A nanobody against a Planctomycetota plasmid stabilization system protein

The surface covered by this nanobody centred on an exposed loop of the target, a plasmid stabilization system protein from Planctomycetota. The loop offered two aromatic rings, a proline and the open backbone of two glycines, with charged strand residues alongside.

Target sequence: MKIHIKKSARKELMKLPDNILIKTFKTILSLSDNPYPGGFDKVEGKDNQLRLWIDKNYRILYGINSNKDRLDIVAIRHKSEKIYK

Starting nanobody: EVQLQASGGGLVQAGGSLRLSCAASRSKSSIKRMGWYRQAPGKQRELVASIWNNPTILYPDSVKGRFAISRDNAENTVYLQMNSLKPEDTAVYYCNTDTRRKRAFWGQGTQVTVSS

Predicted complex (target, then binder):
Amino acid sequence: MKIHIKKSARKELMKLPDNILIKTFKTILSLSDNPYPGGFDKVEGKDNQLRLWIDKNYRILYGINSNKDRLDIVAIRHKSEKIYK
Amino acid sequence: EVQLQASGGGLVQAGGSLRLSCAASRSKSSIKRMGWYRQAPGKQRELVASIWNNPTILYPDSVKGRFAISRDNAENTVYLQMNSLKPEDTAVYYCNTDTRRKRAFWGQGTQVTVSS
């Protein structure tokens, strides 16, 4: 799948600790090939939005477009941050 | 600690059907999501079906219309009805859950072999 990182998610990437940033990029590449890994979940109340833990403290929010050819990275959030929208 | 027991695999001819079941035992909390995955030799483990407790269901296109997932929340048991089986469905099938933990728990797999 092609990878699209939303502008807001790019800003969040720039704020990550280096070790988490590396794990996040590895996770994004893995999701582009296998978007439903064993630990995935859907975001309640959000149509077509999924989440996965990157590390014990961080999670990635993502989606798949209707044509199933693009992975959309929506956010990367620390566990203490609420998932909005 | 959650323990998972998948069963119901076997050898079946193309066009045939199988029903898999998986019970989750020793859970201290309600289980939000249960799912089936499969792994063929030389391939990565892939989703086959997922069901949530609000009863949202997700199927990848490869099995849509042929496979049906259901669950019994009282028994923490998930089922997979597999119809119109093809040789390409040959794999080890695993069930998993997503409790409130950050990692998936996997049970032992059950072999499904579809011969032509």

All structures and binding effects were predicted by computer, not measured. Numbering is sequential along each chain, without an antibody scheme.

In the starting design, the binder's R33, Y37 and N96 hydrogen-bonded to the loop's backbone, while its L47, W52 and L58 covered the rings of target Y36 and F40. Each variant was built on the best design so far, called the template. Below, residues belong to the binder unless assigned to the target.

1. R33H and S50D replaced a CDR1 arginine that hydrogen-bonded to the backbone of target G38 and F40, and a CDR2 serine resting on target F40. The variant showed far poorer predicted binding. No reliable pose emerged. Histidine was probably too short to reproduce arginine's bonds, and aspartate may have buried a charge beside a nonpolar ring.

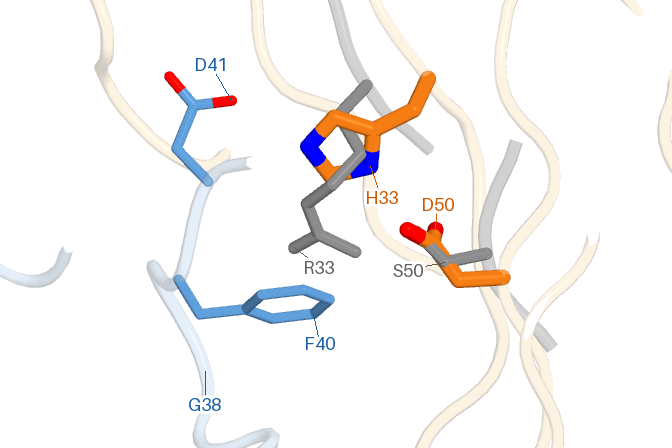
R33H and S50D with target G38, F40 and D41, showing old side chains in gray, new ones in orange and target residues in blue. In every panel, a dashed line is a polar contact in that particular model; only those that persist from model to model count as bonds in the text.

2. R33V and W52F changed the same arginine and the CDR2 tryptophan, which lay across target F40, D41 and K42 and hydrogen-bonded to that aspartate. The computed effect on binding was strongly negative. The binder could not be placed confidently, plausibly because neither new side chain can donate a hydrogen bond.

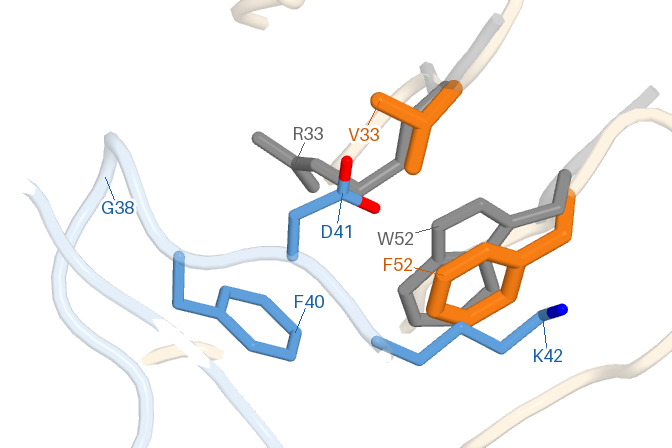
R33V and W52F, overlaid on the template's pose, with target G38, F40, D41 and K42.

3. D98L and K102H altered CDR3. D98 had no steady partner, while K102 touched target W53 and bonded to the backbone of target K56. Our model suggested that the pair enhanced recognition of the target, and this variant became the template. L98 settled against target G39 and D41, and H102 stayed on target W53. K32 gained packing against target D41, while S50 and A104 loosened their contacts. Either edit may have relieved repulsion: D98 with target D41, or K102 with target K79.

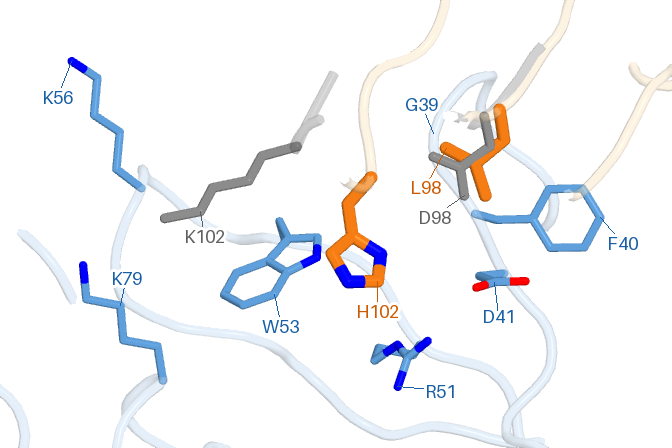
D98L and K102H with target G39, D41, W53, K56 and K79.

4. T56G and L58V shortened two CDR2 residues that leaned on target K42 and Y36, respectively. Owing to these edits, the complex was predicted to weaken greatly. No dependable pose was found. The smaller residues probably left gaps, and glycine may have made CDR2 too flexible.

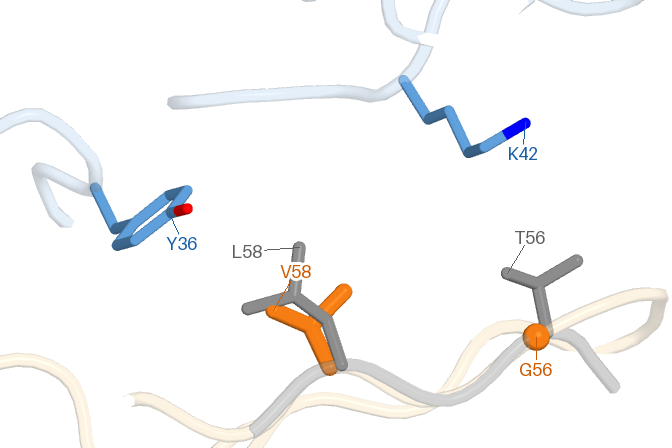
T56G and L58V, overlaid on the template's pose, with target Y36 and K42.

5. L98K and H102F replaced the leucine on target G39 and D41 and the histidine on target W53. This variant showed much poorer modelled binding. F102 reached target W53, D55 and K56, but K98 kept only target G39, and R45 lost its backbone bond to target N34. Lysine formed no salt bridge, so partly burying its charge may have been costly.

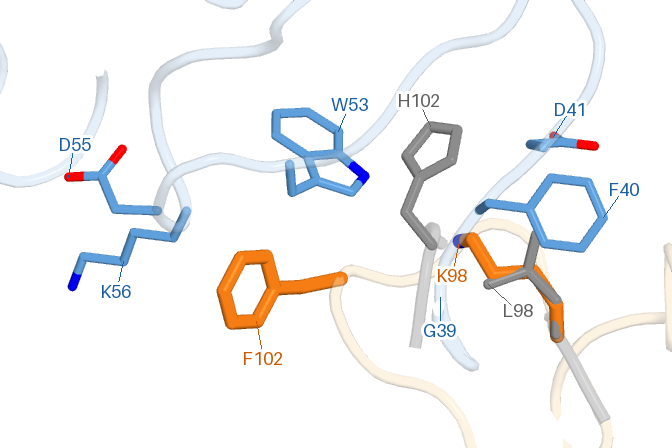
L98K and H102F with target G39, D41 and W53, the template overlaid on the new pose.

6. S30P and K32T edited CDR1, where S30 had no lasting contact and K32 formed a salt bridge with target D41. The predicted effect on binding was severely negative. The pose became uncertain. Threonine could not preserve the charge pair, and proline may have distorted the loop leading to R33.

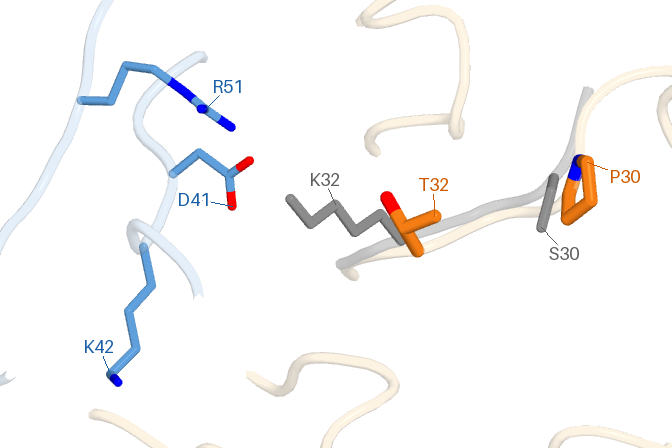
S30P and K32T, overlaid on the template's pose, with target D41 and R51.

7. T56S and L58H revisited the residues against target K42 and Y36. Our model suggested that they greatly hindered recognition, and it gave no convincing pose. Serine lacks threonine's methyl group and histidine is more polar than leucine, so poorer nonpolar packing was a likely cause.

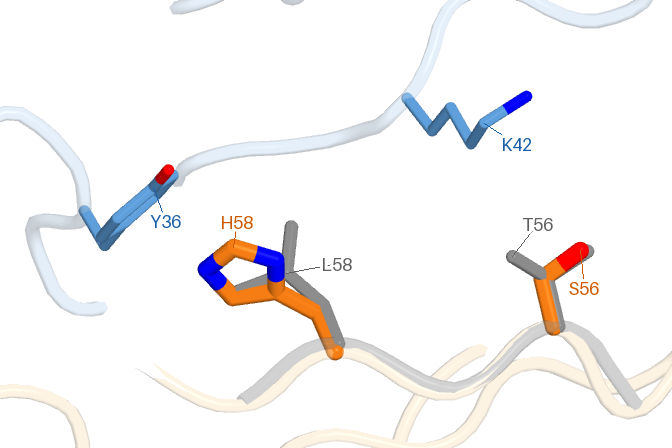
T56S and L58H, overlaid on the template's pose, with target Y36 and K42.

8. K32R and R33Y changed the partners of target D41 and of the target's loop backbone. With these edits, the modelled complex weakened sharply. The binder adopted a different pose, with R32 on target L29 and Y33 on target F25. Tyrosine probably could not stand in for arginine at the loop, although neither edit was tested alone.

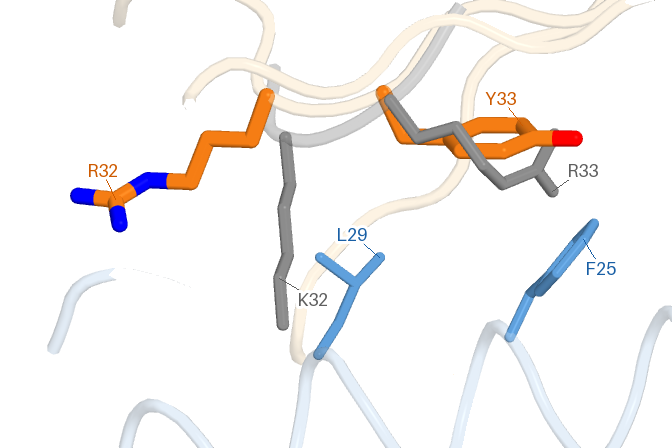
K32R and R33Y with target F25 and L29, the template overlaid on the new pose.

9. W52R and L98F replaced the tryptophan spanning target F40 to K42 and the leucine on target G39 and D41. The variant showed far poorer computed binding, with no trustworthy pose. Arginine may have been repelled by target K42 while forfeiting the ring's broad packing, and phenylalanine may have been too bulky.

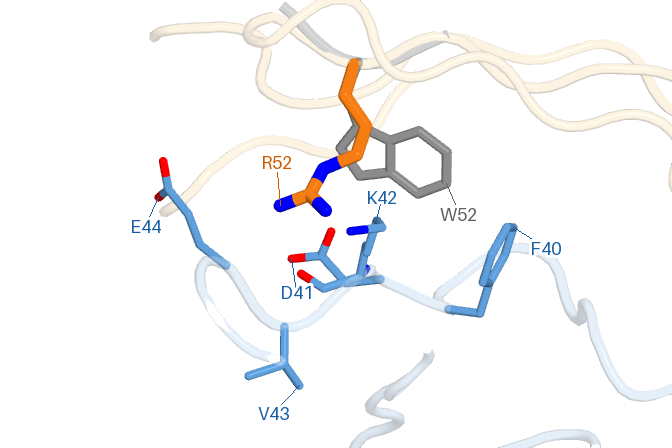
W52R, overlaid on the template's pose, with target F40, D41 and K42.

10. N54D and I57K put charges at two CDR2 positions that lacked steady target contacts. The predicted effect on binding was positive, and both edits entered the template. D54 formed a salt bridge with target K42, whereas K57 found no partner. The new charge pair was the likelier explanation, though an indirect contribution from K57 remained possible.

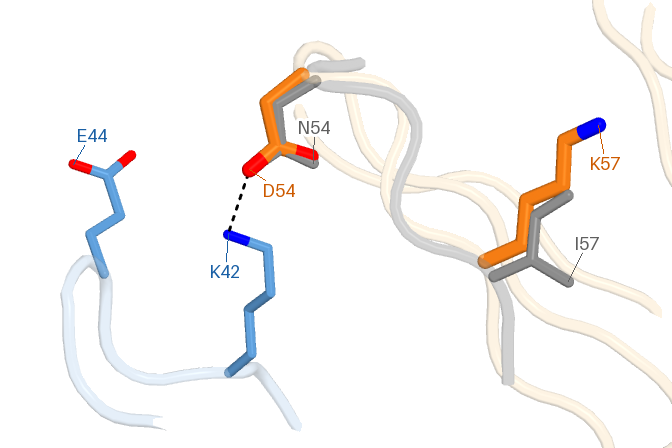
N54D and I57K with target K42 and E44.

11. P55G and H102N replaced a CDR2 proline with no regular contact and the histidine that packed against and hydrogen-bonded to target W53. Our model suggested that they had little effect on recognition, so the template stayed. G55 remained free, and N102 touched target W53 without the hydrogen bond, which therefore seemed dispensable.

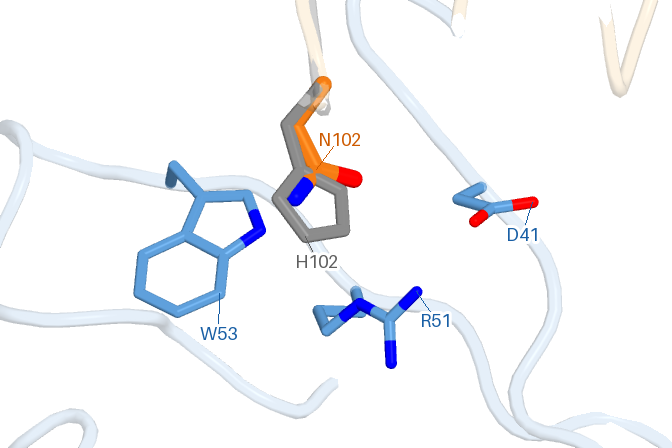
H102N with target D41, R51 and W53.

12. N96L and L98K changed the CDR3 asparagine bonded to the backbone of target G38 and the leucine on target G39 and D41. Owing to this pair, the complex was predicted to weaken. L96 merely rested on target G38, and K98 lay against target G39 and F40. A104 gained packing against target G38, but H102 lost its packing against target W53. The missing hydrogen bond and the unpaired charge could both have contributed.

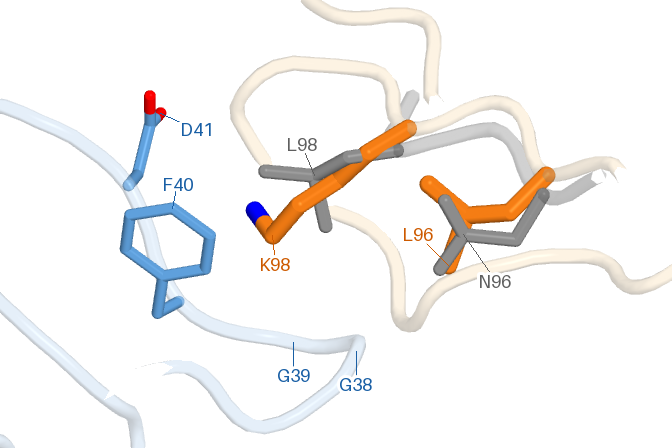
N96L and L98K with target G38, G39, F40 and D41.

13. L98I and A104T altered that leucine again, along with a CDR3 alanine that grazed target G38 and G39. The variant showed essentially unchanged predicted binding and was not carried forward. I98 kept target G39 but not D41, and T104 still only brushed the glycines. Position 98 apparently tolerated another aliphatic side chain of the same size.

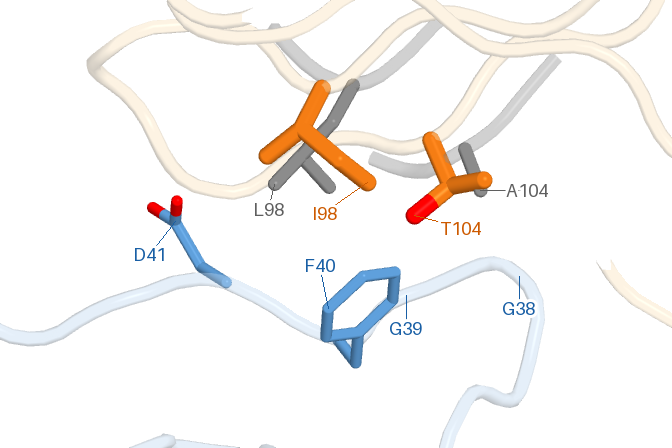
L98I and A104T with target G38, G39 and D41.

14. R33P and L98M replaced the arginine bonded to target G38 and F40 and the leucine on target G39 and D41. The modelled effect on binding was strongly negative. No clear pose remained. Proline cannot donate hydrogen bonds and restricts the backbone, making it a likelier cause than the milder methionine edit.

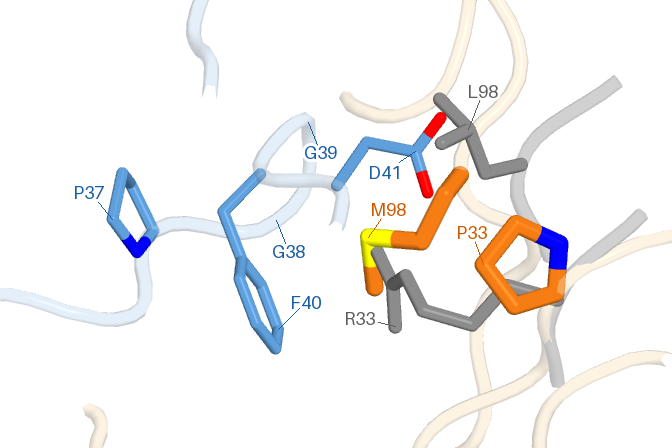
R33P and L98M, overlaid on the template's pose, with target G38 through D41.

15. D54K and L58A reversed the charge paired with target K42 and trimmed the leucine that now touched target Y36 and F40. Our model suggested that these edits severely hindered recognition. It could not position the binder reliably. Two lysines facing each other and a gap beside the rings were both plausible reasons.

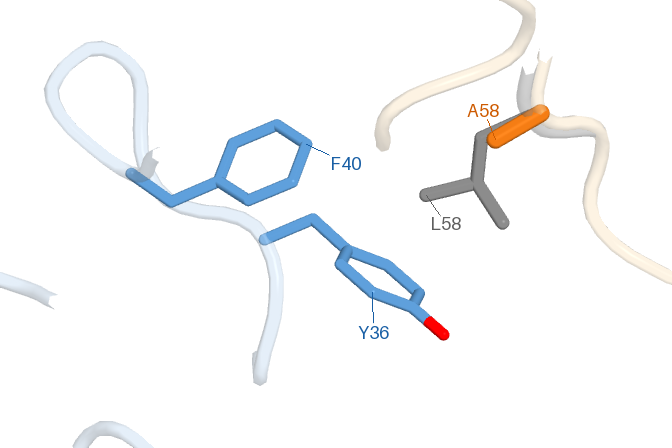
L58A, overlaid on the template's pose, with target Y36 and F40.

16. L58E and N96S changed the leucine on target Y36 and F40 and the asparagine bonded to target G38. With both in place, the computed complex weakened greatly. E58 only skimmed target F40, and S96 hardly reached target G38. L47, W52 and T56 each lost an interaction, although H102 gained a bond to target D41 and A104 packed against target G38. A carboxylate probably suited the aromatic patch poorly, and serine seemed too short.

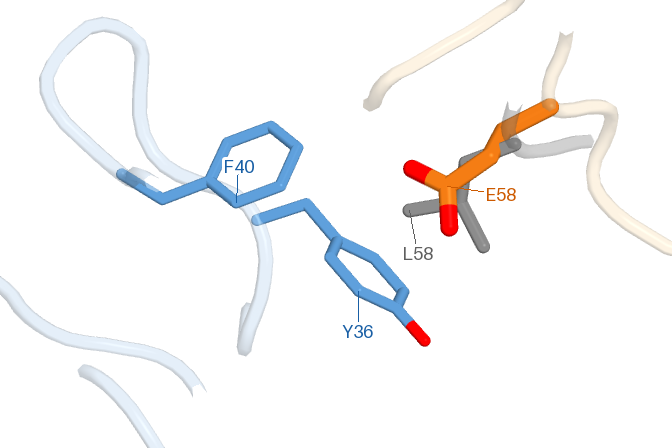
L58E with target Y36 and F40.

17. T56P and A104L replaced the threonine on target K42 and the alanine at the edge of target G38 and G39. The variant showed far poorer predicted binding. The binder moved, placing P56 on target I5 and L104 loosely near target I22 and K26. Proline may have reshaped CDR2, or leucine may have crowded the glycines; the new contacts did not settle which.

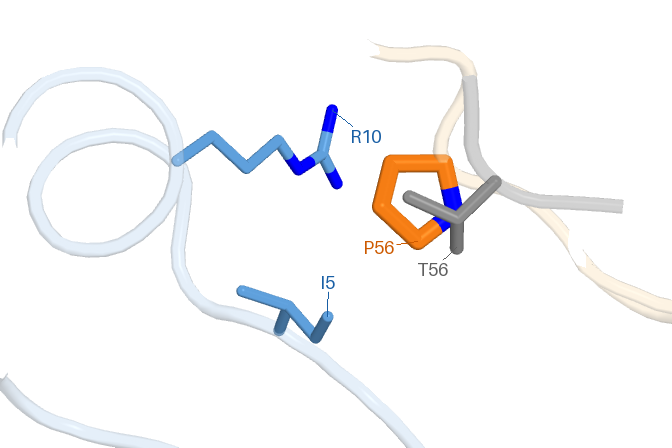
T56P with target I5 and R10, the template overlaid on the new pose.

18. R33L and L98I changed the arginine on the target's loop backbone and the leucine on target G39 and D41. The expected effect on binding was heavily negative, and the pose was unresolved. Since L98I had been tolerated in variant 13, losing arginine's hydrogen bonds was the probable cause.

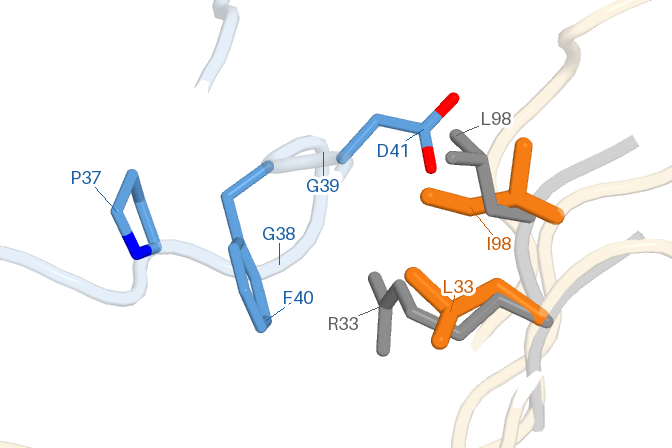
R33L and L98I, overlaid on the template's pose, with target G38 through D41.

The best design overall was variant 10, which carried N54D, I57K, D98L and K102H and was predicted to bind far better than the start.

Final nanobody: EVQLQASGGGLVQAGGSLRLSCAASRSKSSIKRMGWYRQAPGKQRELVASIWNDPTKLYPDSVKGRFAISRDNAENTVYLQMNSLKPEDTAVYYCNTLTRRHRAFWGQGTQVTVSS

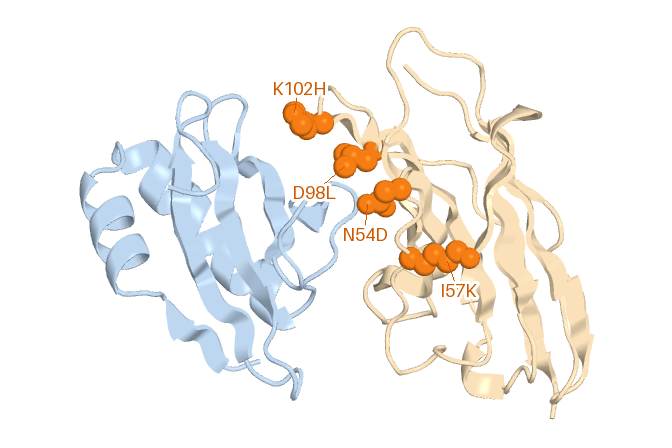
The final complex, with the target in pale blue, the binder in pale orange and side chains that differ from the start as orange spheres.

The predictions favored a binder that hydrogen-bonded to the target's loop backbone through R33, Y37 and N96, and surrounded that loop with nonpolar side chains. L47, W52 and L58 covered target Y36 and F40, W106 lay on target G38, and leucine or isoleucine at 98 met target G39. Around this core they favored complementary charges, with K32 facing target D41 and D54 facing target K42. Histidine or asparagine served at 102, and positions 55 and 104 allowed some change.

The predictions disfavored every variant that replaced K32, R33, W52, T56, L58 or N96, or put lysine at 54 or 98. Because edits came in pairs, individual blame remained an inference, best supported at R33 and L58. The changes to avoid appeared to be removing hydrogen bonds to the target's backbone, shrinking or charging the nonpolar cover, and adding proline to CDR1 or CDR2.